# Refining a minibinder against a Mycobacteriales protein

The target is a three-helix bundle dimerization domain-containing protein from Mycobacteriales.

Target sequence: MDAPRTAFAVDELDAISRTLTARFPDIDPGEVRRVVDDTYRHIAAGARISAHLIPLTLHRAREVLAGSTAAR

Starting binder: SEIAEIVAALLQEMDEKIVEIGERNPEVKEKKEEVYSILEEISSKKISPEEEREKSKELLKAFEELMKLLAQN

Predicted structure:
Amino acid sequence: MDAPRTAFAVDELDAISRTLTARFPDIDPGEVRRVVDDTYRHIAAGARISAHLIPLTLHRAREVLAGSTAAR
Amino acid sequence: SEIAEIVAALLQEMDEKIVEIGERNPEVKEKKEEVYSILEEISSKKISPEEEREKSKELLKAFEELMKLLAQN
Repeated sequence: MDAPRTAFAVDELDAISRTLTARFPDIDPGEVRRVVDDTYRHIAAGARISAHLIPLTLHRAREVLAGSTAAR
Repeated sequence: SEIAEIVAALLQEMDEKIVEIGERNPEVKEKKEEVYSILEEISSKKISPEEEREKSKELLKAFEELMKLLAQN
């Protein structure tokens, strides 16, 4: 069970990373991917319901990246 | 809860539209933040089944308000 779910999560995190890379063209795609992965891990560690992790990750990672461009 | 799963799926599907409108409409942006905050609470390891049911009702109300705001834009 976990292996198929993990594989689907990787596909979804890749989609998030591509979406946010397009939204923040001034941020290196590698940094976007790192922020997405770190955000997912942080949320997943505190969560008991995995079905919510993708939209929560997208929302939180976008906020982190938006903060990064303001600091520039 | 099944309500939270449905709302989470709809938020993911409508993400670009919600973000785009929120950039020019602070009411939409604030309601989006409220909806996501409630969803995060529902997902937490610290919530009881009774609290989840109450937060799911709150989530649905906030989500419906967000949809009404989007329809005005």

All structures and binding outcomes here are computed predictions, with no experimental measurements behind them.

## Round 1

With proline in place of Ser44 and arginine in place of Lys45, how well does the binder bind? Probably far less well, so the starting design remains the parent, the design on which new substitutions are made.

In the parent, these loop residues hydrogen-bond to the target's Ala45, Gly46 and Arg48, largely through backbone atoms. The variant cannot be placed reliably on the target. Proline restricts the backbone and lacks an amide hydrogen, which could disrupt this pairing, though the arginine may contribute.

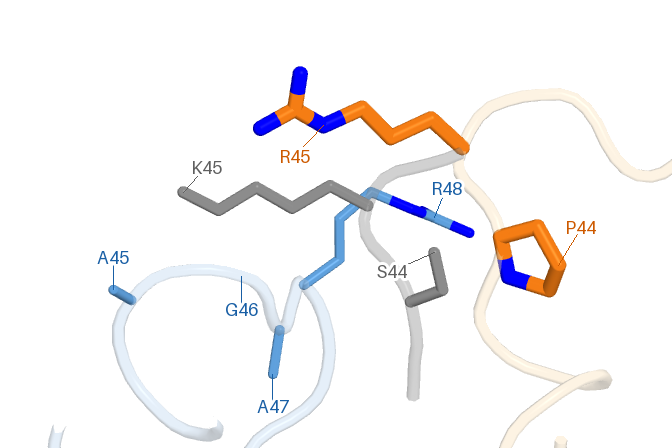
Proline for Ser44 and arginine for Lys45 beside target residues Ala45 to Arg48, with old side chains gray, new ones orange and target residues blue. These views use one predicted model apiece and draw its polar contacts as dashes; the discussion ignores those that don't recur across predictions.

## Round 2

Is arginine in place of the binder's Glu40 a help, a hindrance, or neither? A severe hindrance, the prediction says.

Glu40, on helix 2, rests against the target's Leu56 and forms a salt bridge with its Arg60. With arginine, no dependable complex emerges, probably because two positive charges now face each other.

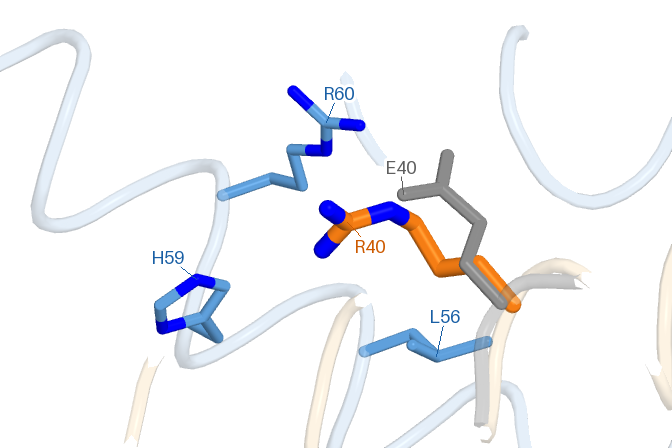
Arginine for Glu40, overlaid on the parent's pose near target Leu56, His59 and Arg60.

## Round 3

Do tyrosine in place of Asp15, glutamine in place of Tyr36 and tyrosine in place of Lys45 leave the binder better or worse? Far worse in predicted binding, with no clear docking position.

Asp15 pairs with the target's Arg62, Tyr36 lies against its Pro55 and His59, and Lys45 holds its Ala45 to Arg48 stretch. Losing the acid, the ring or the lysine could each be costly, and their effects cannot be separated.

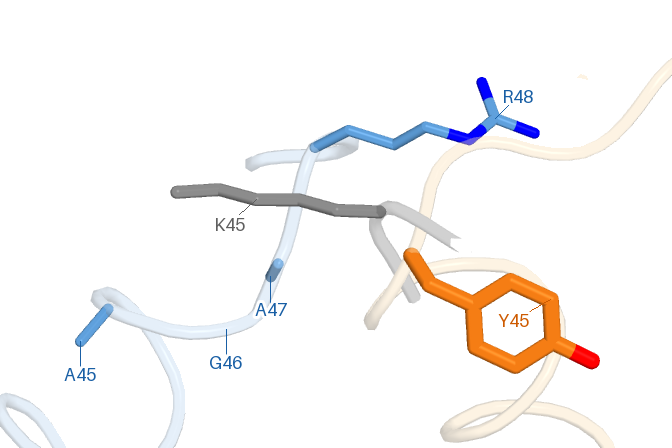
Tyrosine for Lys45, overlaid on the parent's pose beside target residues Ala45 to Arg48.

## Round 4

Does the binder bind better with glutamine in place of Val19 and tryptophan in place of Ile47? No, it is predicted to bind much worse.

Val19, on helix 1, leans on the target's Arg62, while Ile47, in the loop, only grazes its Arg48. The variant's placement is uncertain. Glutamine may spoil a small nonpolar contact, or tryptophan may crowd the loop.

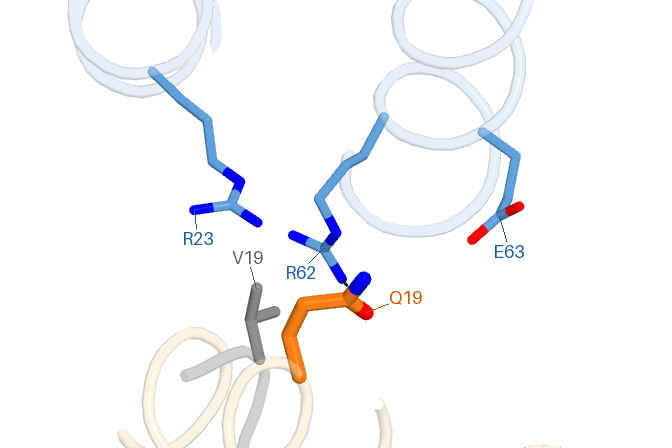
Glutamine for Val19 near target Arg23, Arg62 and Glu63.

## Round 5

Does binding survive tyrosine in place of the binder's Ser43 intact? No, predicted binding weakens sharply.

Ser43 ends helix 2, bonding backbone to backbone with the target's Arg48 and hydrogen-bonding to its His52. Tyrosine leaves no convincing bound arrangement, suggesting that a large ring does not fit where the chains come so close.

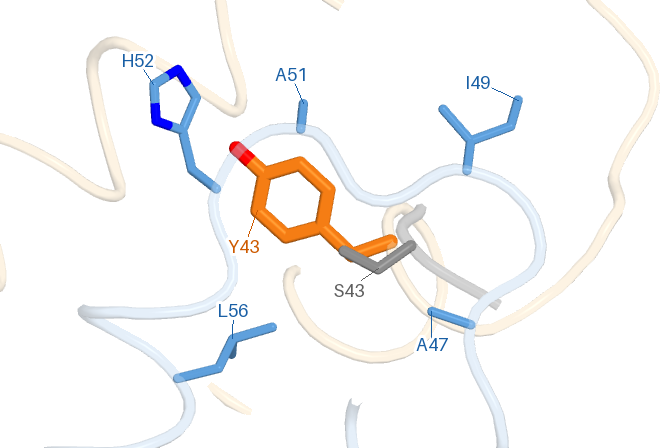
Tyrosine for Ser43 among target Ala47, Ile49, Ala51, His52 and Leu56.

## Round 6

Does the binder gain or lose affinity with aspartate in place of Glu33, isoleucine in place of Tyr36 and serine in place of Lys45? It loses predicted affinity, so the starting design is still the parent.

Glu33 sits near the target's Glu63, and aspartate keeps that unfavorable charge. Isoleucine removes the ring facing target Pro55 and His59, and serine offers the target's loop less surface than lysine. These are only possible causes, since the variant has no trustworthy placement.

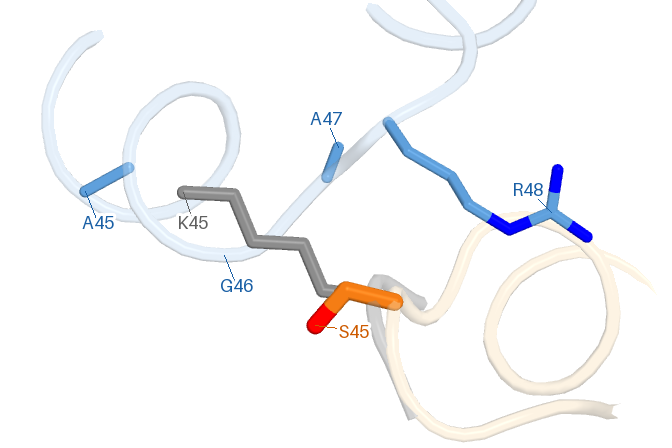
Serine for Lys45 beside target residues Ala45 to Arg48.

## Round 7

With arginine in place of Glu2, aspartate in place of Glu5 and alanine in place of Ile42, how well does the binder bind? Probably far better than before, and this variant becomes the parent.

On helix 1, Glu5 rests against the target's Ala51, whereas the shorter Asp5 hydrogen-bonds to its His52. Position 2 has no lasting contact either way, and position 42 stays marginal. The binder's Ile47 gains a backbone hydrogen bond to target Arg48, while the binder's Glu52 loses its salt bridge to that residue. The Asp5 bond is a plausible contributor, but this round does not isolate it.

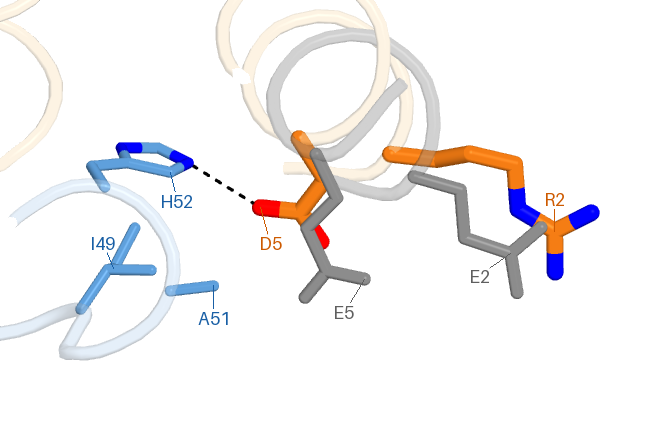
Aspartate for Glu5 and arginine for Glu2 near target Ile49, Ala51 and His52.

## Round 8

What is your verdict on leucine in place of the binder's Gln12 and aspartate in place of its Ser44: help, hindrance, or neither? A predicted hindrance.

Gln12 touches the target's Ile54 and Pro55, but leucine keeps only Ile54. Position 44 skims the target's loop before and after, while the neighboring Lys45 loses its contact with target Ala47. Thinner packing at both sites may explain the decline.

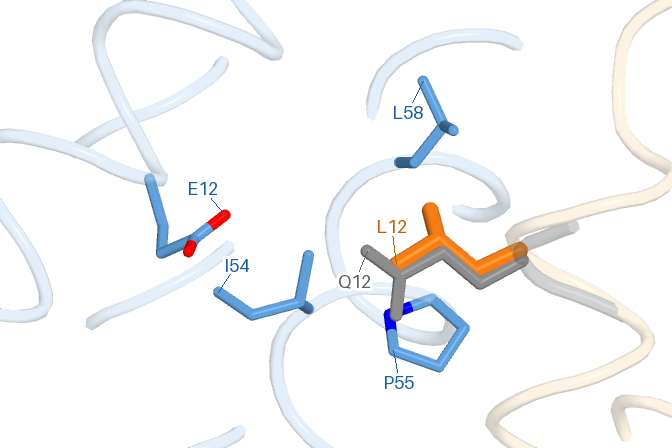
Leucine for Gln12 near the target's Glu12, Ile54, Pro55 and Leu58.

## Round 9

Does glutamine in place of Asp5 leave the binder binding better or worse than the parent? Worse, as modelled.

The hydrogen bond to the target's His52 fades to a glancing touch. As the only substitution, this supports a real role for Asp5. The starting glutamate also lacks that bond, so aspartate's short reach probably matters, and negative charge alone seems insufficient.

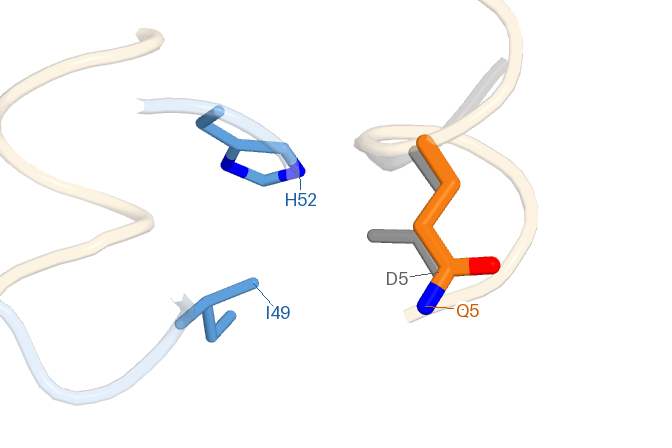
Glutamine for Asp5 near target Ile49 and His52.

## Round 10

Does the binder bind better with valine in place of Asp5 and arginine in place of Lys45? No, it is expected to bind worse.

Valine's side chain cannot hydrogen-bond to the target's His52. Arg45 keeps the lysine's hydrogen bonds and adds one to the backbone of target Ala47, but no longer packs against target Gly46. The binder's Gln12 also slips off target Pro55. Losing Asp5 may be reason enough, leaving the arginine's own effect unclear.

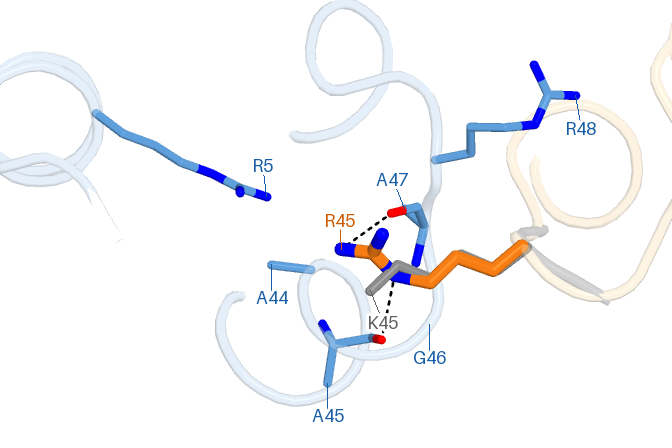
Arginine for Lys45 near target Arg5 and target residues Ala44 to Arg48.

## Round 11

Does binding stay intact when the binder has leucine in place of Glu23, alanine in place of Leu39 and lysine in place of Glu40? No, computed binding weakens greatly, and no reliable complex forms.

In the parent, Glu23 and Glu40 pair with the target's Arg23 and Arg60, and Leu39 nestles against its His52 and Leu56. Both acids and much nonpolar surface go at once. The charge reversal at position 40 echoes round 2, though any of the three could contribute.

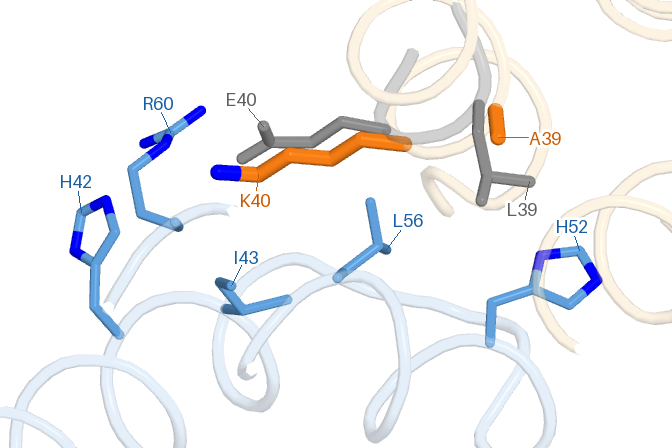
Lysine for Glu40 and alanine for Leu39, overlaid on the parent's pose near target His52, Leu56 and Arg60.

## Round 12

Is affinity gained or lost with arginine in place of the binder's Glu33 and phenylalanine in place of its Tyr36? Predicted affinity is gained, and both substitutions pass into the parent.

Glu33 faces the like charge of the target's Glu63, whereas Arg33 lies against it and forms a salt bridge. Phe36 keeps the contacts with target Pro55 and His59, so the hydroxyl appears dispensable. The binder's Lys32 gains a hydrogen bond to target His59, although its Ser43 loses packing against target His52. Turning repulsion into attraction is the likeliest explanation, but neither substitution is tested alone.

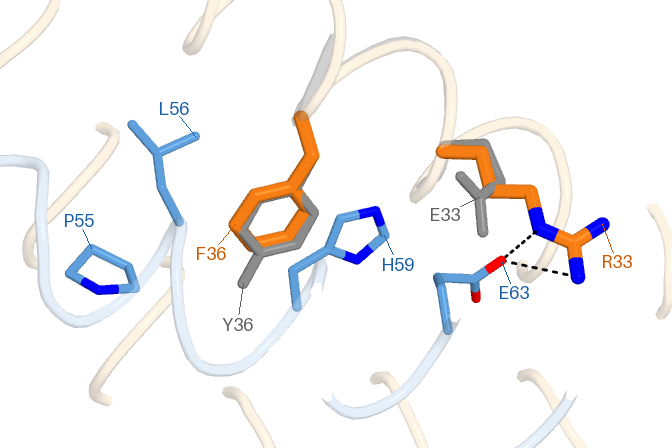
Phenylalanine for Tyr36 and arginine for Glu33 beside target Pro55, Leu56, His59 and Glu63.

## Round 13

With isoleucine in place of Arg2, phenylalanine in place of Gln12 and glutamine in place of Lys32, how well does the binder bind? Probably less well than before.

Position 2 still has no steady partner. Phe12 keeps the target's Ile54 and Pro55 and also reaches its Leu58. Gln32 removes a positive charge near target Arg62 but gives up the hydrogen bond to target His59. That loss may outweigh the apparent gains, though the contacts do not settle the cause.

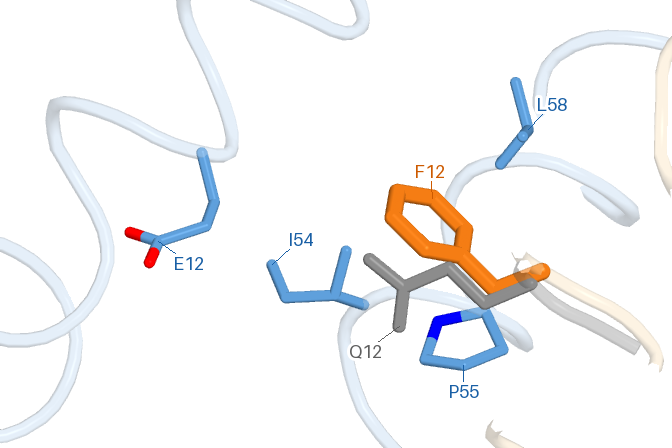
Phenylalanine for Gln12 near the target's Glu12, Ile54, Pro55 and Leu58.

## Round 14

Would you call tyrosine in place of the binder's Ala42 a help, a hindrance, or neither? A help to predicted binding, and it is carried forward.

Alanine only brushes the target's Ile49. Tyrosine settles against both Ile49 and His52 and makes a backbone hydrogen bond to target Arg48. The binder's Ile47 now packs against Arg48, and its Arg2 against Ile49, despite approaching Arg48's like charge. Position 42 apparently has room for a ring that position 43 lacks.

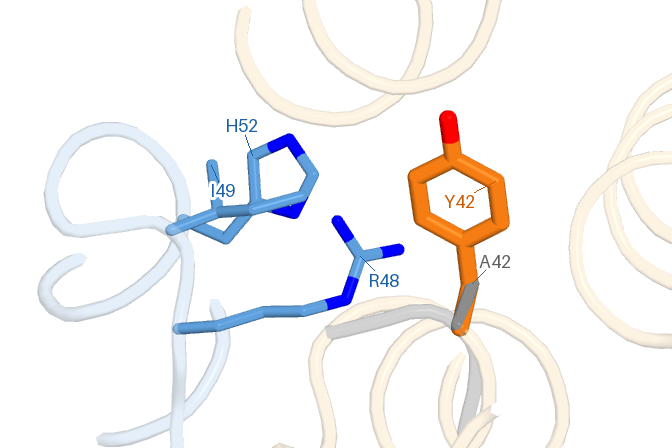
Tyrosine for Ala42 beside target Arg48, Ile49 and His52.

## Round 15

Is the binder better or worse off with aspartate in place of Arg2, alanine in place of Asp5 and tryptophan in place of Val19? Worse, by prediction.

Asp2 loses touch with the target's Ile49, Ala5 gives up the bond to its His52, and the binder's Lys32 loses its bond to target His59. Trp19 retains target Arg62 and, along with the binder's Glu16, gains contact with target Arg23. The added packing seems not to repay the losses.

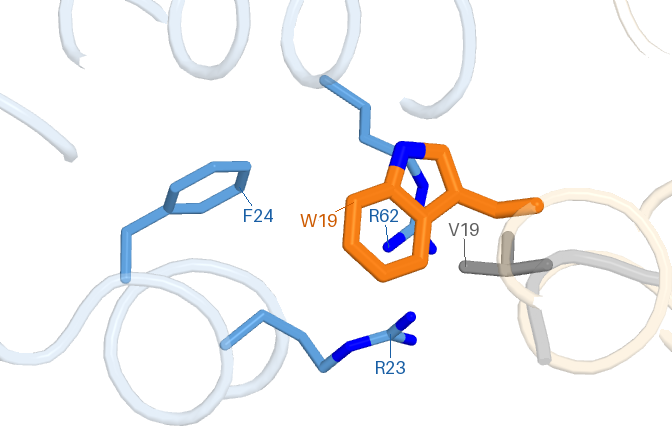
Tryptophan for Val19 near target Arg23, Phe24 and Arg62.

## Round 16

Does the binder bind better with serine in place of Ala8 and glutamine in place of both Glu20 and Lys45? No, modelled binding is worse.

Ser8 still touches the target's His52, and Gln20 adds only a faint contact with its Arg23. Gln45 keeps most of the lysine's contacts but shifts a hydrogen bond from the backbone of target Ala45 to that of Ala47. The binder's Arg2 also leaves target Ile49. These small differences point to no single cause.

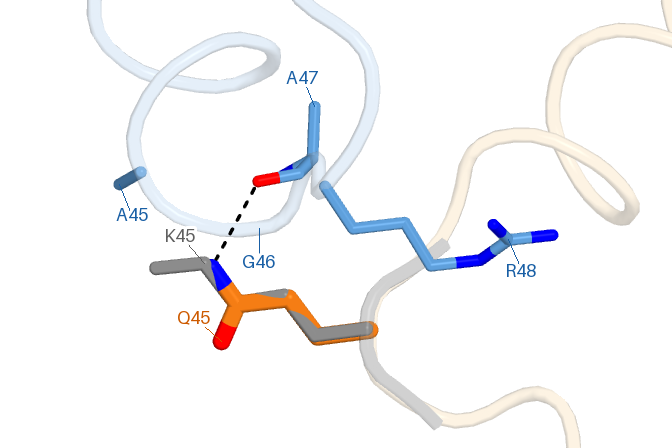
Glutamine for Lys45 beside target residues Ala45 to Arg48.

## Round 17

Does binding come through intact with glycine in place of the binder's Glu52? No, it is predicted to weaken.

In the current parent, Glu52 on helix 3 again forms a salt bridge with the target's Arg48. Glycine removes it, and the binder's Arg2 draws away from target Arg48 and Ile49. The lost charge pair probably matters, and glycine may also loosen the helix.

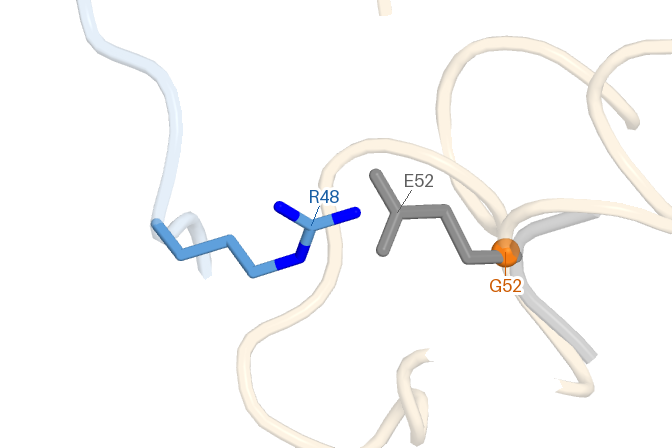
Glycine for Glu52 near target Arg48.

## Round 18

Does the binder gain or lose affinity with leucine in place of Ser43? It loses a great deal of predicted affinity.

Serine's bonds to the target's Arg48 and His52 give way to an uncertain placement. Leucine and tyrosine differ chemically yet fare alike here, suggesting that the site needs a small side chain, perhaps with serine's well-placed hydroxyl.

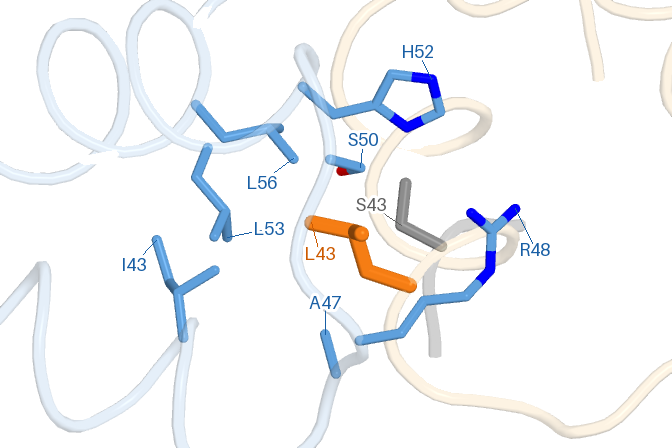
Leucine for Ser43 among target Ala47, Arg48, His52, Leu53 and Leu56.

## What this target wants from a binder

The best design comes from round 14 and is predicted to bind far better than the start. It carries Arg2, Asp5, Arg33, Phe36 and Tyr42.

Final sequence: SRIADIVAALLQEMDEKIVEIGERNPEVKEKKREVFSILEEYSSKKISPEEEREKSKELLKAFEELMKLLAQN

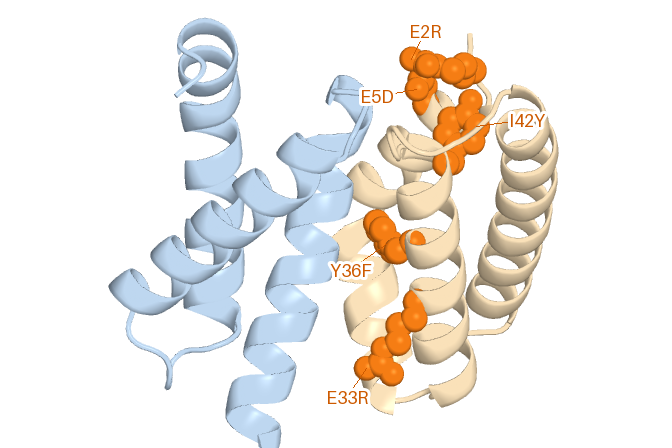
The final complex, with the target pale blue, the binder pale orange and side chains that differ from the start as orange spheres.

The predictions favor a close fit between binder positions 42 to 45 and the target from Ala45 to His52: an aromatic ring at 42, a small serine at 43, and a loop that keeps Ser44 and Lys45. From helix 1, a short aspartate at 5 supplies a hydrogen bond to target His52.

They also favor complementary charges, with the binder's Glu40, Glu52 and Asp15 facing the target's Arg60, Arg48 and Arg62, respectively, and the binder's Arg33 facing target Glu63. A ring at binder position 36, leucine at 39 and glutamine at 12 cover the target from His52 to His59. The evidence is firmest for positions 5, 40, 42, 43 and 52, each substituted alone.

The predictions argue against bulk at binder position 43, positive charge at 40, and removing the acids at 5 or 52. More tentatively, they discourage proline at 44 and losing the ring at 36. Extra packing from large side chains at 12 or 19 does not rescue variants that give up hydrogen bonds elsewhere.